User: The target is a bacterial response regulator: MIFPLNYKINNYKLSLQKKDSKMKKILILEDEANQRTLYTNILSDAGFYISAAASCSEAVQLANIENYDLAVVDLKLETENGLDAIKKILTINKKIKIVIHTSYAEYKQDMQTWSADAYVIKSSDSSELIATIHNLLGEIKE

The starting nanobody, numbered sequentially along its chain, is: EVQLVESGGGVVQPGGSLRLSCVASRISVRYNLMAWYRQTPGNQRDWLATINSDDNTAYADSVKGRFTVSRDNAKNTVYLQMNSLRPEDTALYYCRDSSHDYWGQGTLVTVSS

Modelled complex:
Amino acid sequence: MIFPLNYKINNYKLSLQKKDSKMKKILILEDEANQRTLYTNILSDAGFYISAAASCSEAVQLANIENYDLAVVDLKLETENGLDAIKKILTINKKIKIVIHTSYAEYKQDMQTWSADAYVIKSSDSSELIATIHNLLGEIKE
Amino acid sequence: EVQLVESGGGVVQPGGSLRLSCVASRISVRYNLMAWYRQTPGNQRDWLATINSDDNTAYADSVKGRFTVSRDNAKNTVYLQMNSLRPEDTALYYCRDSSHDYWGQGTLVTVSS
Repeated sequence: MIFPLNYKINNYKLSLQKKDSKMKKILILEDEANQRTLYTNILSDAGFYISAAASCSEAVQLANIENYDLAVVDLKLETENGLDAIKKILTINKKIKIVIHTSYAEYKQDMQTWSADAYVIKSSDSSELIATIHNLLGEIKE
Repeated sequence: EVQLVESGGGVVQPGGSLRLSCVASRISVRYNLMAWYRQTPGNQRDWLATINSDDNTAYADSVKGRFTVSRDNAKNTVYLQMNSLRPEDTALYYCRDSSHDYWGQGTLVTVSS
């Protein structure tokens, strides 16, 4: 049922209301503000509950208080090592899926990236990222 | 328009206490991941504390035991209670909606004698 005025007000405020418990929860670790906001909006529009961490310590602590299904981690962090954050998050939640999403192409074959479930290079088209997330969360697979 | 407005900053002596408030407009503090950060000149914003929709909280090691994050859903407000303040706590303090990456404009806290 679509109610023009109440629907718009409810949907705007409902983006800030309690999420459905079946909704997949994604943690984003990105320290660059514009990119963090961009990917938060992209993945929210794709139907995921998002937590956007601006630092490794924030991301690790969020993993202690939320049960995330997947983490999207940028390796290019100004003062921190994204791979160390991945290791700590996996210690807390061994079932979490890890997607590395970074402009760094040269680390794709690195031994450290093997702890990740996927490696997606940043591009202007986010369709690969979204498809990778759906694939890992089993929403496309049988 | 989404707004997060911090208040309660000021000048306080070492060992003192302050309570910061963050009043939200057009977003709900009840259902979102709300956080506090601080920043000194020339440095990145440091994460301090987070409260989630289930009232679970997390703190940076530097403030654990001294700072407490809380909220009042009826007033759509998030608080940061800061106790045992030290000169190194001097900073611009920001409220953030970490679910949507919205930031307040900051409130200044100065700890000096």

All structures and binding outcomes here are computed predictions, not measurements.

The first variant combines N32Y and S98P. In CDR1, Asn32 grazes target Ser15, and in CDR3, Ser98 forms a backbone-to-backbone hydrogen bond with target Ala52. What happens?

Advisor: It ranks higher and becomes the current lead. Tyr32 rests against target Tyr49, while Pro98 keeps the backbone bond and packs against target Ser51 and Leu62. The pose shifts, trading some contacts for others, including a new hydrogen bond from binder Ser99. The added packing may help, but neither mutation can be credited alone.

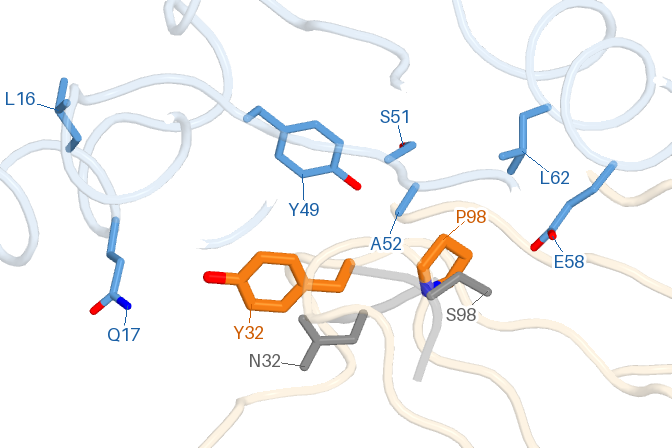
S98P and N32Y, with old side chains gray, new ones orange, and target residues including Tyr49, Ser51 and Leu62 blue. Here and below, any dashes link polar atoms that lie close in one sampled model; the text follows the consensus of the predictions, so the two can differ.

User: That Ser99 bond goes to the backbone of target Ile50. What does S99T do?

Advisor: It is predicted to destabilize the complex greatly, and no reliable pose emerges. Threonine keeps the hydroxyl, so its extra methyl may crowd the site or turn that group away.

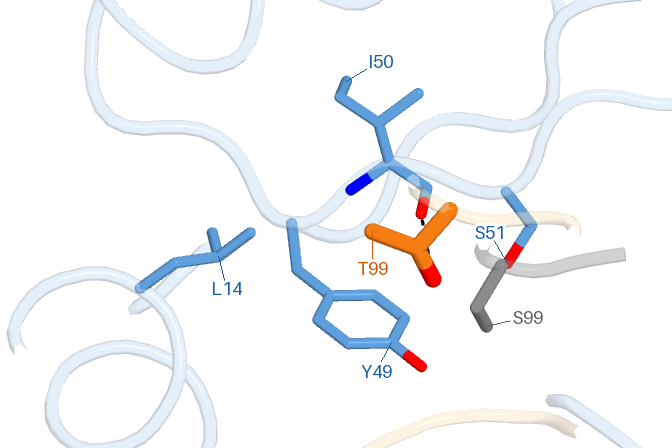
S99T beside target Tyr49, Ile50 and Ser51.

User: Asp101 in CDR3 forms a salt bridge with target Arg36, hydrogen-bonds to Thr37 and touches Ala52. How about D101S?

Advisor: This variant comes out far behind the current lead, with its placement uncertain. Serine is shorter and neutral, so losing the charge pair is a likely cause.

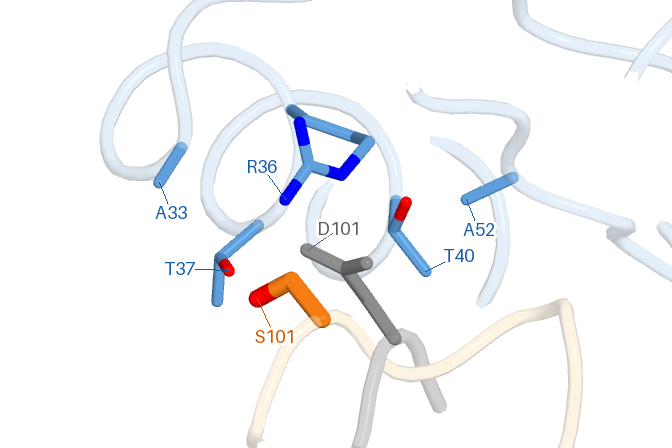
D101S overlaid on the lead's pose, near target Arg36 and Thr37.

User: Next are L33V, N56G and A58P. Leu33 in CDR1 has a backbone hydrogen bond to target Tyr49 and lies against Leu62. In CDR2, Asn56 brushes target Ile65 and Ala58 packs against it.

Advisor: The result is expected to be a much weaker binder, and it has no dependable pose. Valine shortens a packing side chain, while glycine and proline alter backbone flexibility. Any of these could be responsible.

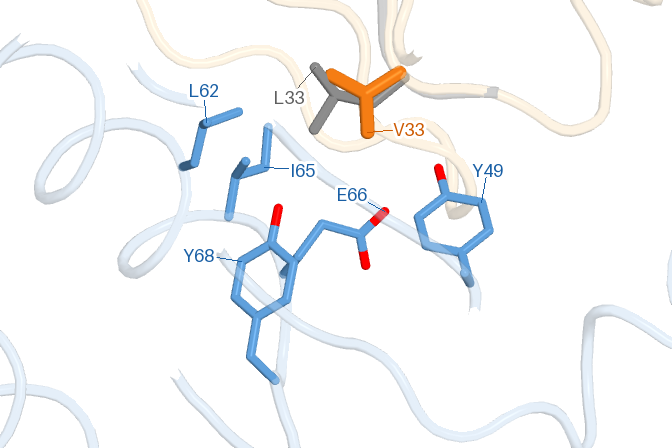
L33V on the lead's pose, near target Tyr49, Leu62 and Ile65.

User: What about L33A alone, changing that same leucine beside target Tyr49 and Leu62?

Advisor: It ranks far lower, so the current lead stays. No clear binding arrangement is predicted. With Tyr32 and Pro98 in place, the nanobody seems to rely on leucine's bulk against target Leu62.

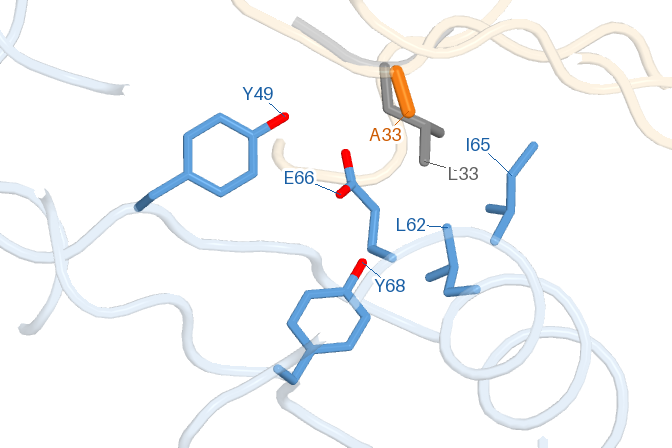
L33A superimposed on the lead's pose, by target Tyr49 and Leu62.

User: Ile27 in CDR1 has no consistent contact with the target. Does I27F matter?

Advisor: It comes out ahead in the prediction and is carried forward. Phe27 makes no lasting contact either, so the contacts do not explain the gain.

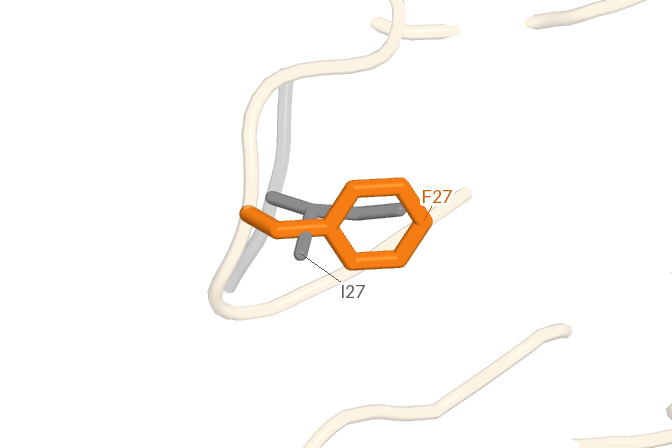
I27F, with no target residue close enough to draw.

User: Now take Y32S, L33A and P98S together. Tyr32 packs against target Tyr49. Leu33 bonds to that tyrosine through the backbone and touches target Leu62 and Glu66. Pro98 contacts target Ser51, Ala52 and Leu62.

Advisor: This is expected to be a much stronger binder, and it becomes the current lead, keeping Phe27. Ser32 and Ala33 only skim the target, while Ser98 retains the backbone bond to target Ala52 and adds a hydrogen bond to Glu58. The pose shifts: binder Tyr31 gains contacts with target Lys19 and Tyr49, and binder Tyr37 bonds to target Ser55, though a little packing is lost elsewhere.

Smaller side chains may together let the nanobody settle differently. L33A alone ranks far lower, so its effect evidently depends on the accompanying residues.

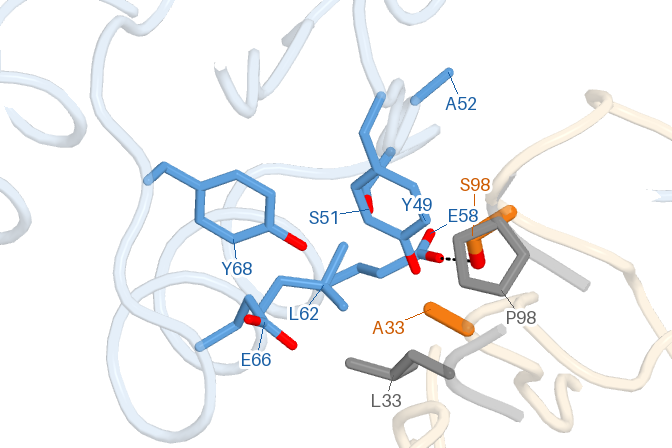
P98S and L33A among target Tyr49, Ala52, Glu58 and Leu62.

User: What about S28N, S32K and N52W? Ser28 has no regular partner, and Ser32 grazes target Tyr49. Asn52 in CDR2 packs against target Ile65 and hydrogen-bonds to its backbone and to Glu66.

Advisor: The combination falls far behind the current lead and yields no trustworthy pose. Tryptophan probably cannot reproduce asparagine's compact hydrogen bonding, although the other mutations may contribute.

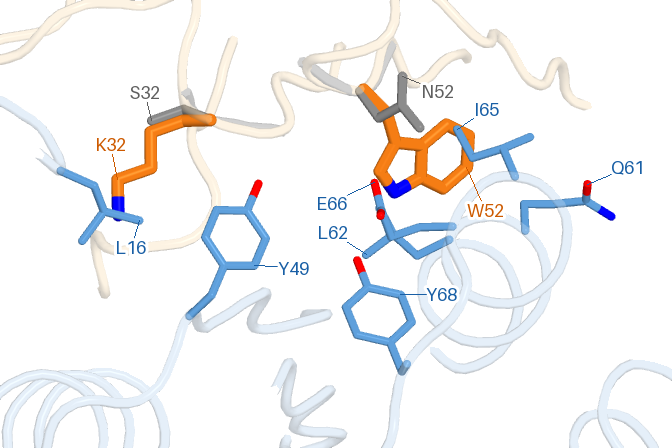
N52W and S32K laid onto the lead's pose, near target Tyr49, Ile65 and Glu66.

User: Phe27 now lightly touches target Leu14, and Asn56 rests on target Ile65. How do F27W and N56S fare?

Advisor: They are predicted to destabilize the complex severely, leaving the new contacts uncertain. The larger ring may fit CDR1 poorly, or serine may give up packing against target Ile65.

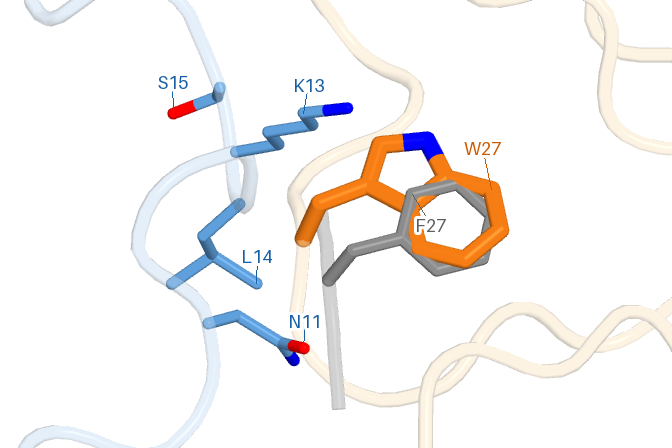
F27W placed on the lead's pose, near target Lys13, Leu14 and Ser15.

User: And N52H alone, replacing the asparagine that bonds to target Ile65 and Glu66?

Advisor: It ranks much lower, without a settled pose. Histidine can form hydrogen bonds, but its ring places the polar atoms differently. This isolated change suggests that asparagine's size and geometry matter here.

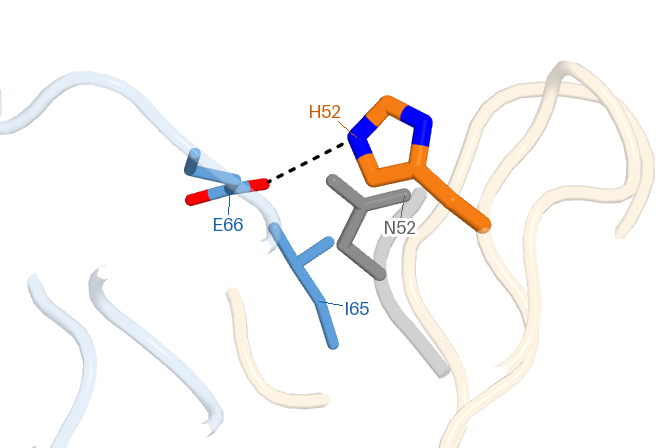
N52H next to target Ile65 and Glu66.

User: Consider Y31L, R96K and S99N. Tyr31 in CDR1 lies along target Gln17, Lys18 and Lys19, with a backbone bond to Tyr49. Arg96 in CDR3 forms a salt bridge with target Glu58 and bonds to the Ala52 backbone, close to the like-charged Arg36. Ser99 bonds to target Ile50.

Advisor: A much weaker binder is expected, and its position on the target is unresolved. Leucine lacks the aromatic ring, lysine the branched charged group, and asparagine the hydroxyl. Each loss is a plausible cause, but they cannot be separated here.

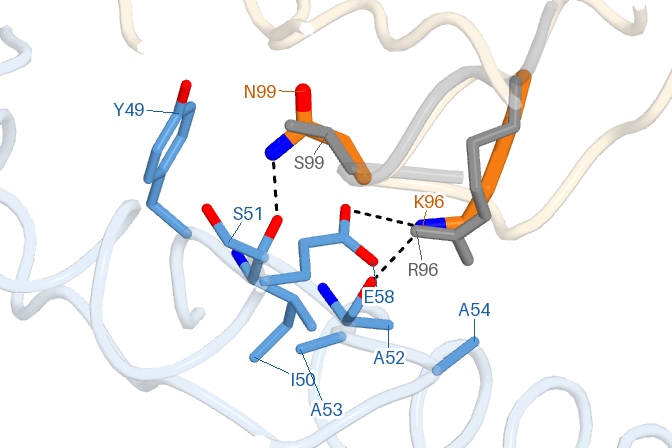
R96K and S99N near target Ile50, Ala52 and Glu58.

User: What of F27E, T57E and R96Y? Phe27 brushes target Leu14, Thr57 in CDR2 brushes target Ile65, and Arg96 holds target Glu58 and Ala52.

Advisor: This variant comes out far behind. Glu27 has no stable contact, and Glu57 still only grazes target Ile65. Tyr96 hydrogen-bonds to target Arg36 but loses both of arginine's bonds. Other contacts rearrange, including a new salt bridge from binder Asp54 to target Lys19. Relieving the repulsion near target Arg36 may be worth less than the lost bonds, though the glutamates could also hurt.

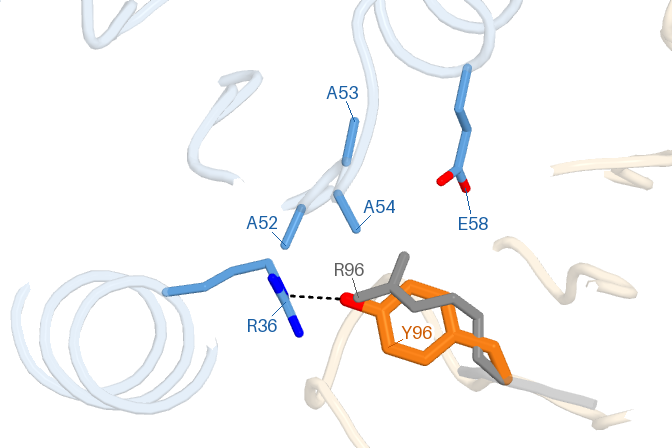
R96Y with target Arg36, Ala52 and Glu58.

User: Y31R changes only the tyrosine lying along target Gln17, Lys18 and Lys19. What is predicted?

Advisor: It ranks far below the current lead. Arg31 keeps the backbone bond to target Tyr49 but loses the loop packing, and hydrogen bonds from binder Tyr37 and Ser53 to target Ser55 and Lys19 disappear. An aromatic ring probably suits the lysines' hydrocarbon stems better than another positive charge does.

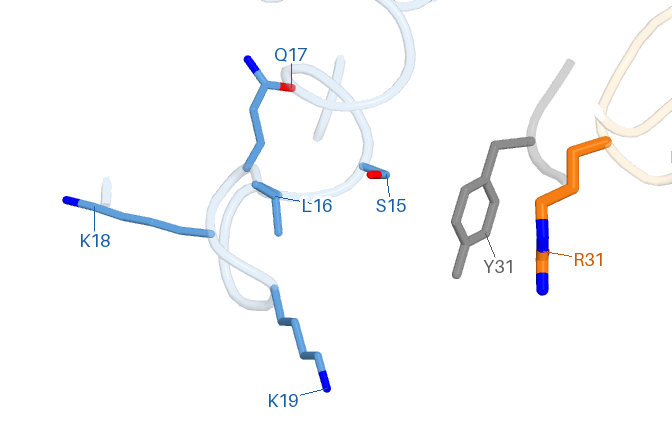
Y31R beside target Gln17, Lys18 and Lys19.

User: How about R26K, S28D and S53A? In CDR1, Arg26 just reaches target Asn10 and Ser28 has no steady partner. Ser53 in CDR2 hydrogen-bonds to target Lys19.

Advisor: Together they are predicted to destabilize the complex substantially. Lys26 and Asp28 make no persistent contact, and Ala53 merely brushes target Tyr49. Contacts with target Gln17, Ser55 and Leu62 are also lost elsewhere. Removing the hydroxyl that holds target Lys19 may be part of the cause.

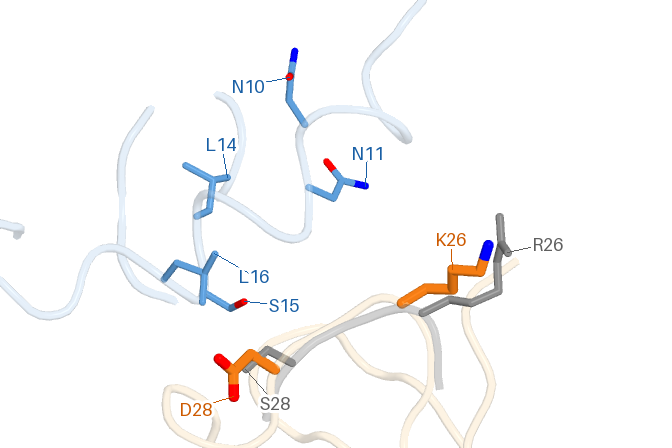
R26K and S28D near target Asn10, Leu14 and Leu16.

User: In the current lead, Asp101 packs against target Arg36 and Thr37, with a salt bridge to the former and hydrogen bonds to the latter. What does D101V do?

Advisor: It drops far behind in the prediction, with no convincing pose. Valine's side chain can supply neither charge nor hydrogen bonds. Together with D101S, this suggests that the target helix favors a carboxylate here.

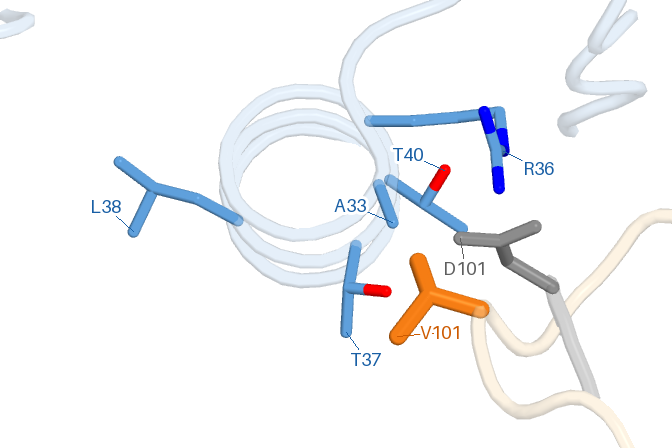
D101V overlaid on the lead's pose, facing target Arg36 and Thr37.

User: Next come Y31E, N56V and R96N. Tyr31 lines the target loop around Lys18, Asn56 touches target Ile65, and Arg96 bonds to target Glu58 and Ala52.

Advisor: This is expected to be a far weaker binder, and it cannot be placed reliably. Glutamate might seem to suit the target's lysines, but it removes the ring, while Asn96 cannot form a salt bridge. No single mutation can be blamed.

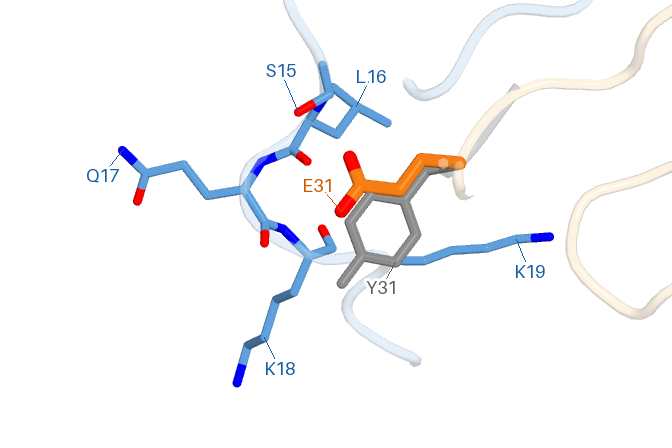
Y31E on the lead's pose, alongside target Gln17, Lys18 and Lys19.

User: And F27V, Y31T and S98R? Phe27 grazes target Leu14, Tyr31 covers the target's Lys18 loop, and Ser98 bonds to target Ala52 and Glu58.

Advisor: The variant ranks much lower, and its pose is uncertain. Arginine could pair with target Glu58 in principle, but it may be too large where the two backbones meet. Losing both aromatic rings may add to the cost.

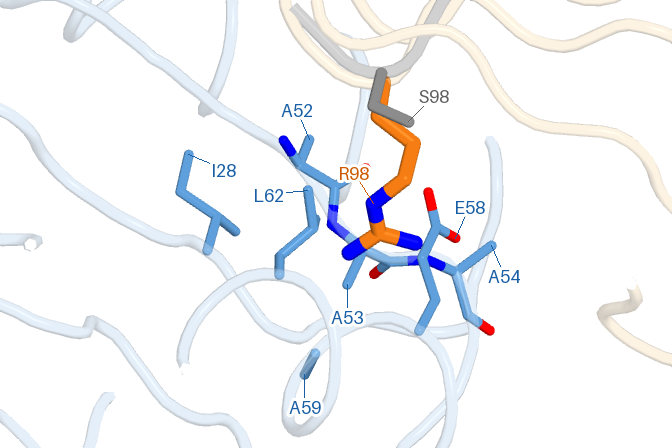
S98R superimposed on the lead's pose, near target Ala52, Glu58 and Leu62.

User: Which design is best overall, and what does this target want from a binder?

Advisor: The best carries I27F, N32S and L33A, with position 98 back to serine, and is expected to be a much stronger binder than the start. Its sequence is: EVQLVESGGGVVQPGGSLRLSCVASRFSVRYSAMAWYRQTPGNQRDWLATINSDDNTAYADSVKGRFTVSRDNAKNTVYLQMNSLRPEDTALYYCRDSSHDYWGQGTLVTVSS

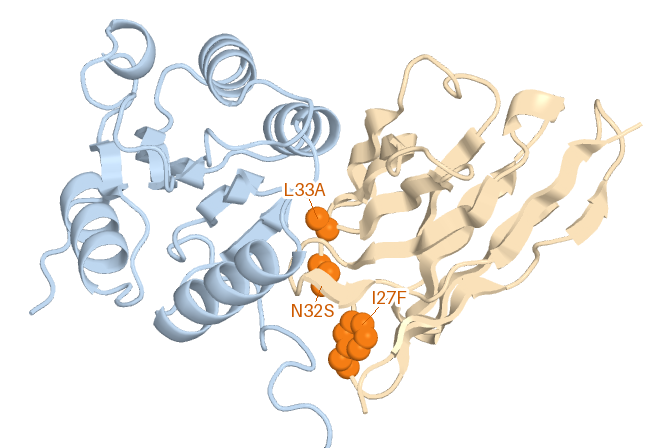
The final complex, with the target pale blue, the binder pale orange and side chains that differ from the start as orange spheres.

The predictions favor a CDR3 that hydrogen-bonds along the target strand at Ile50 and Ala52, using compact binder residues Ser98 and Ser99. Charge pairs flank them: binder Arg96 with target Glu58, and binder Asp101 with target Arg36.

They also favor aromatic Tyr31 against the target loop from Gln17 to Lys19, and small polar CDR2 residues, with Asn52 meeting target Ile65 and Glu66 and Ser53 meeting target Lys19. Framework Tyr37 and Trp47 pack around target Glu58, though no variant tests them. Phenylalanine is preferred to isoleucine at binder position 27 for unclear reasons, and small residues at 32 and 33 are favored as a set with Ser98.

The predictions argue against removing the charge at binder position 101, enlarging 52 or 99, putting arginine at 31, or shrinking 33 on its own. Even serine to threonine can be costly where a side chain bonds to the target's backbone.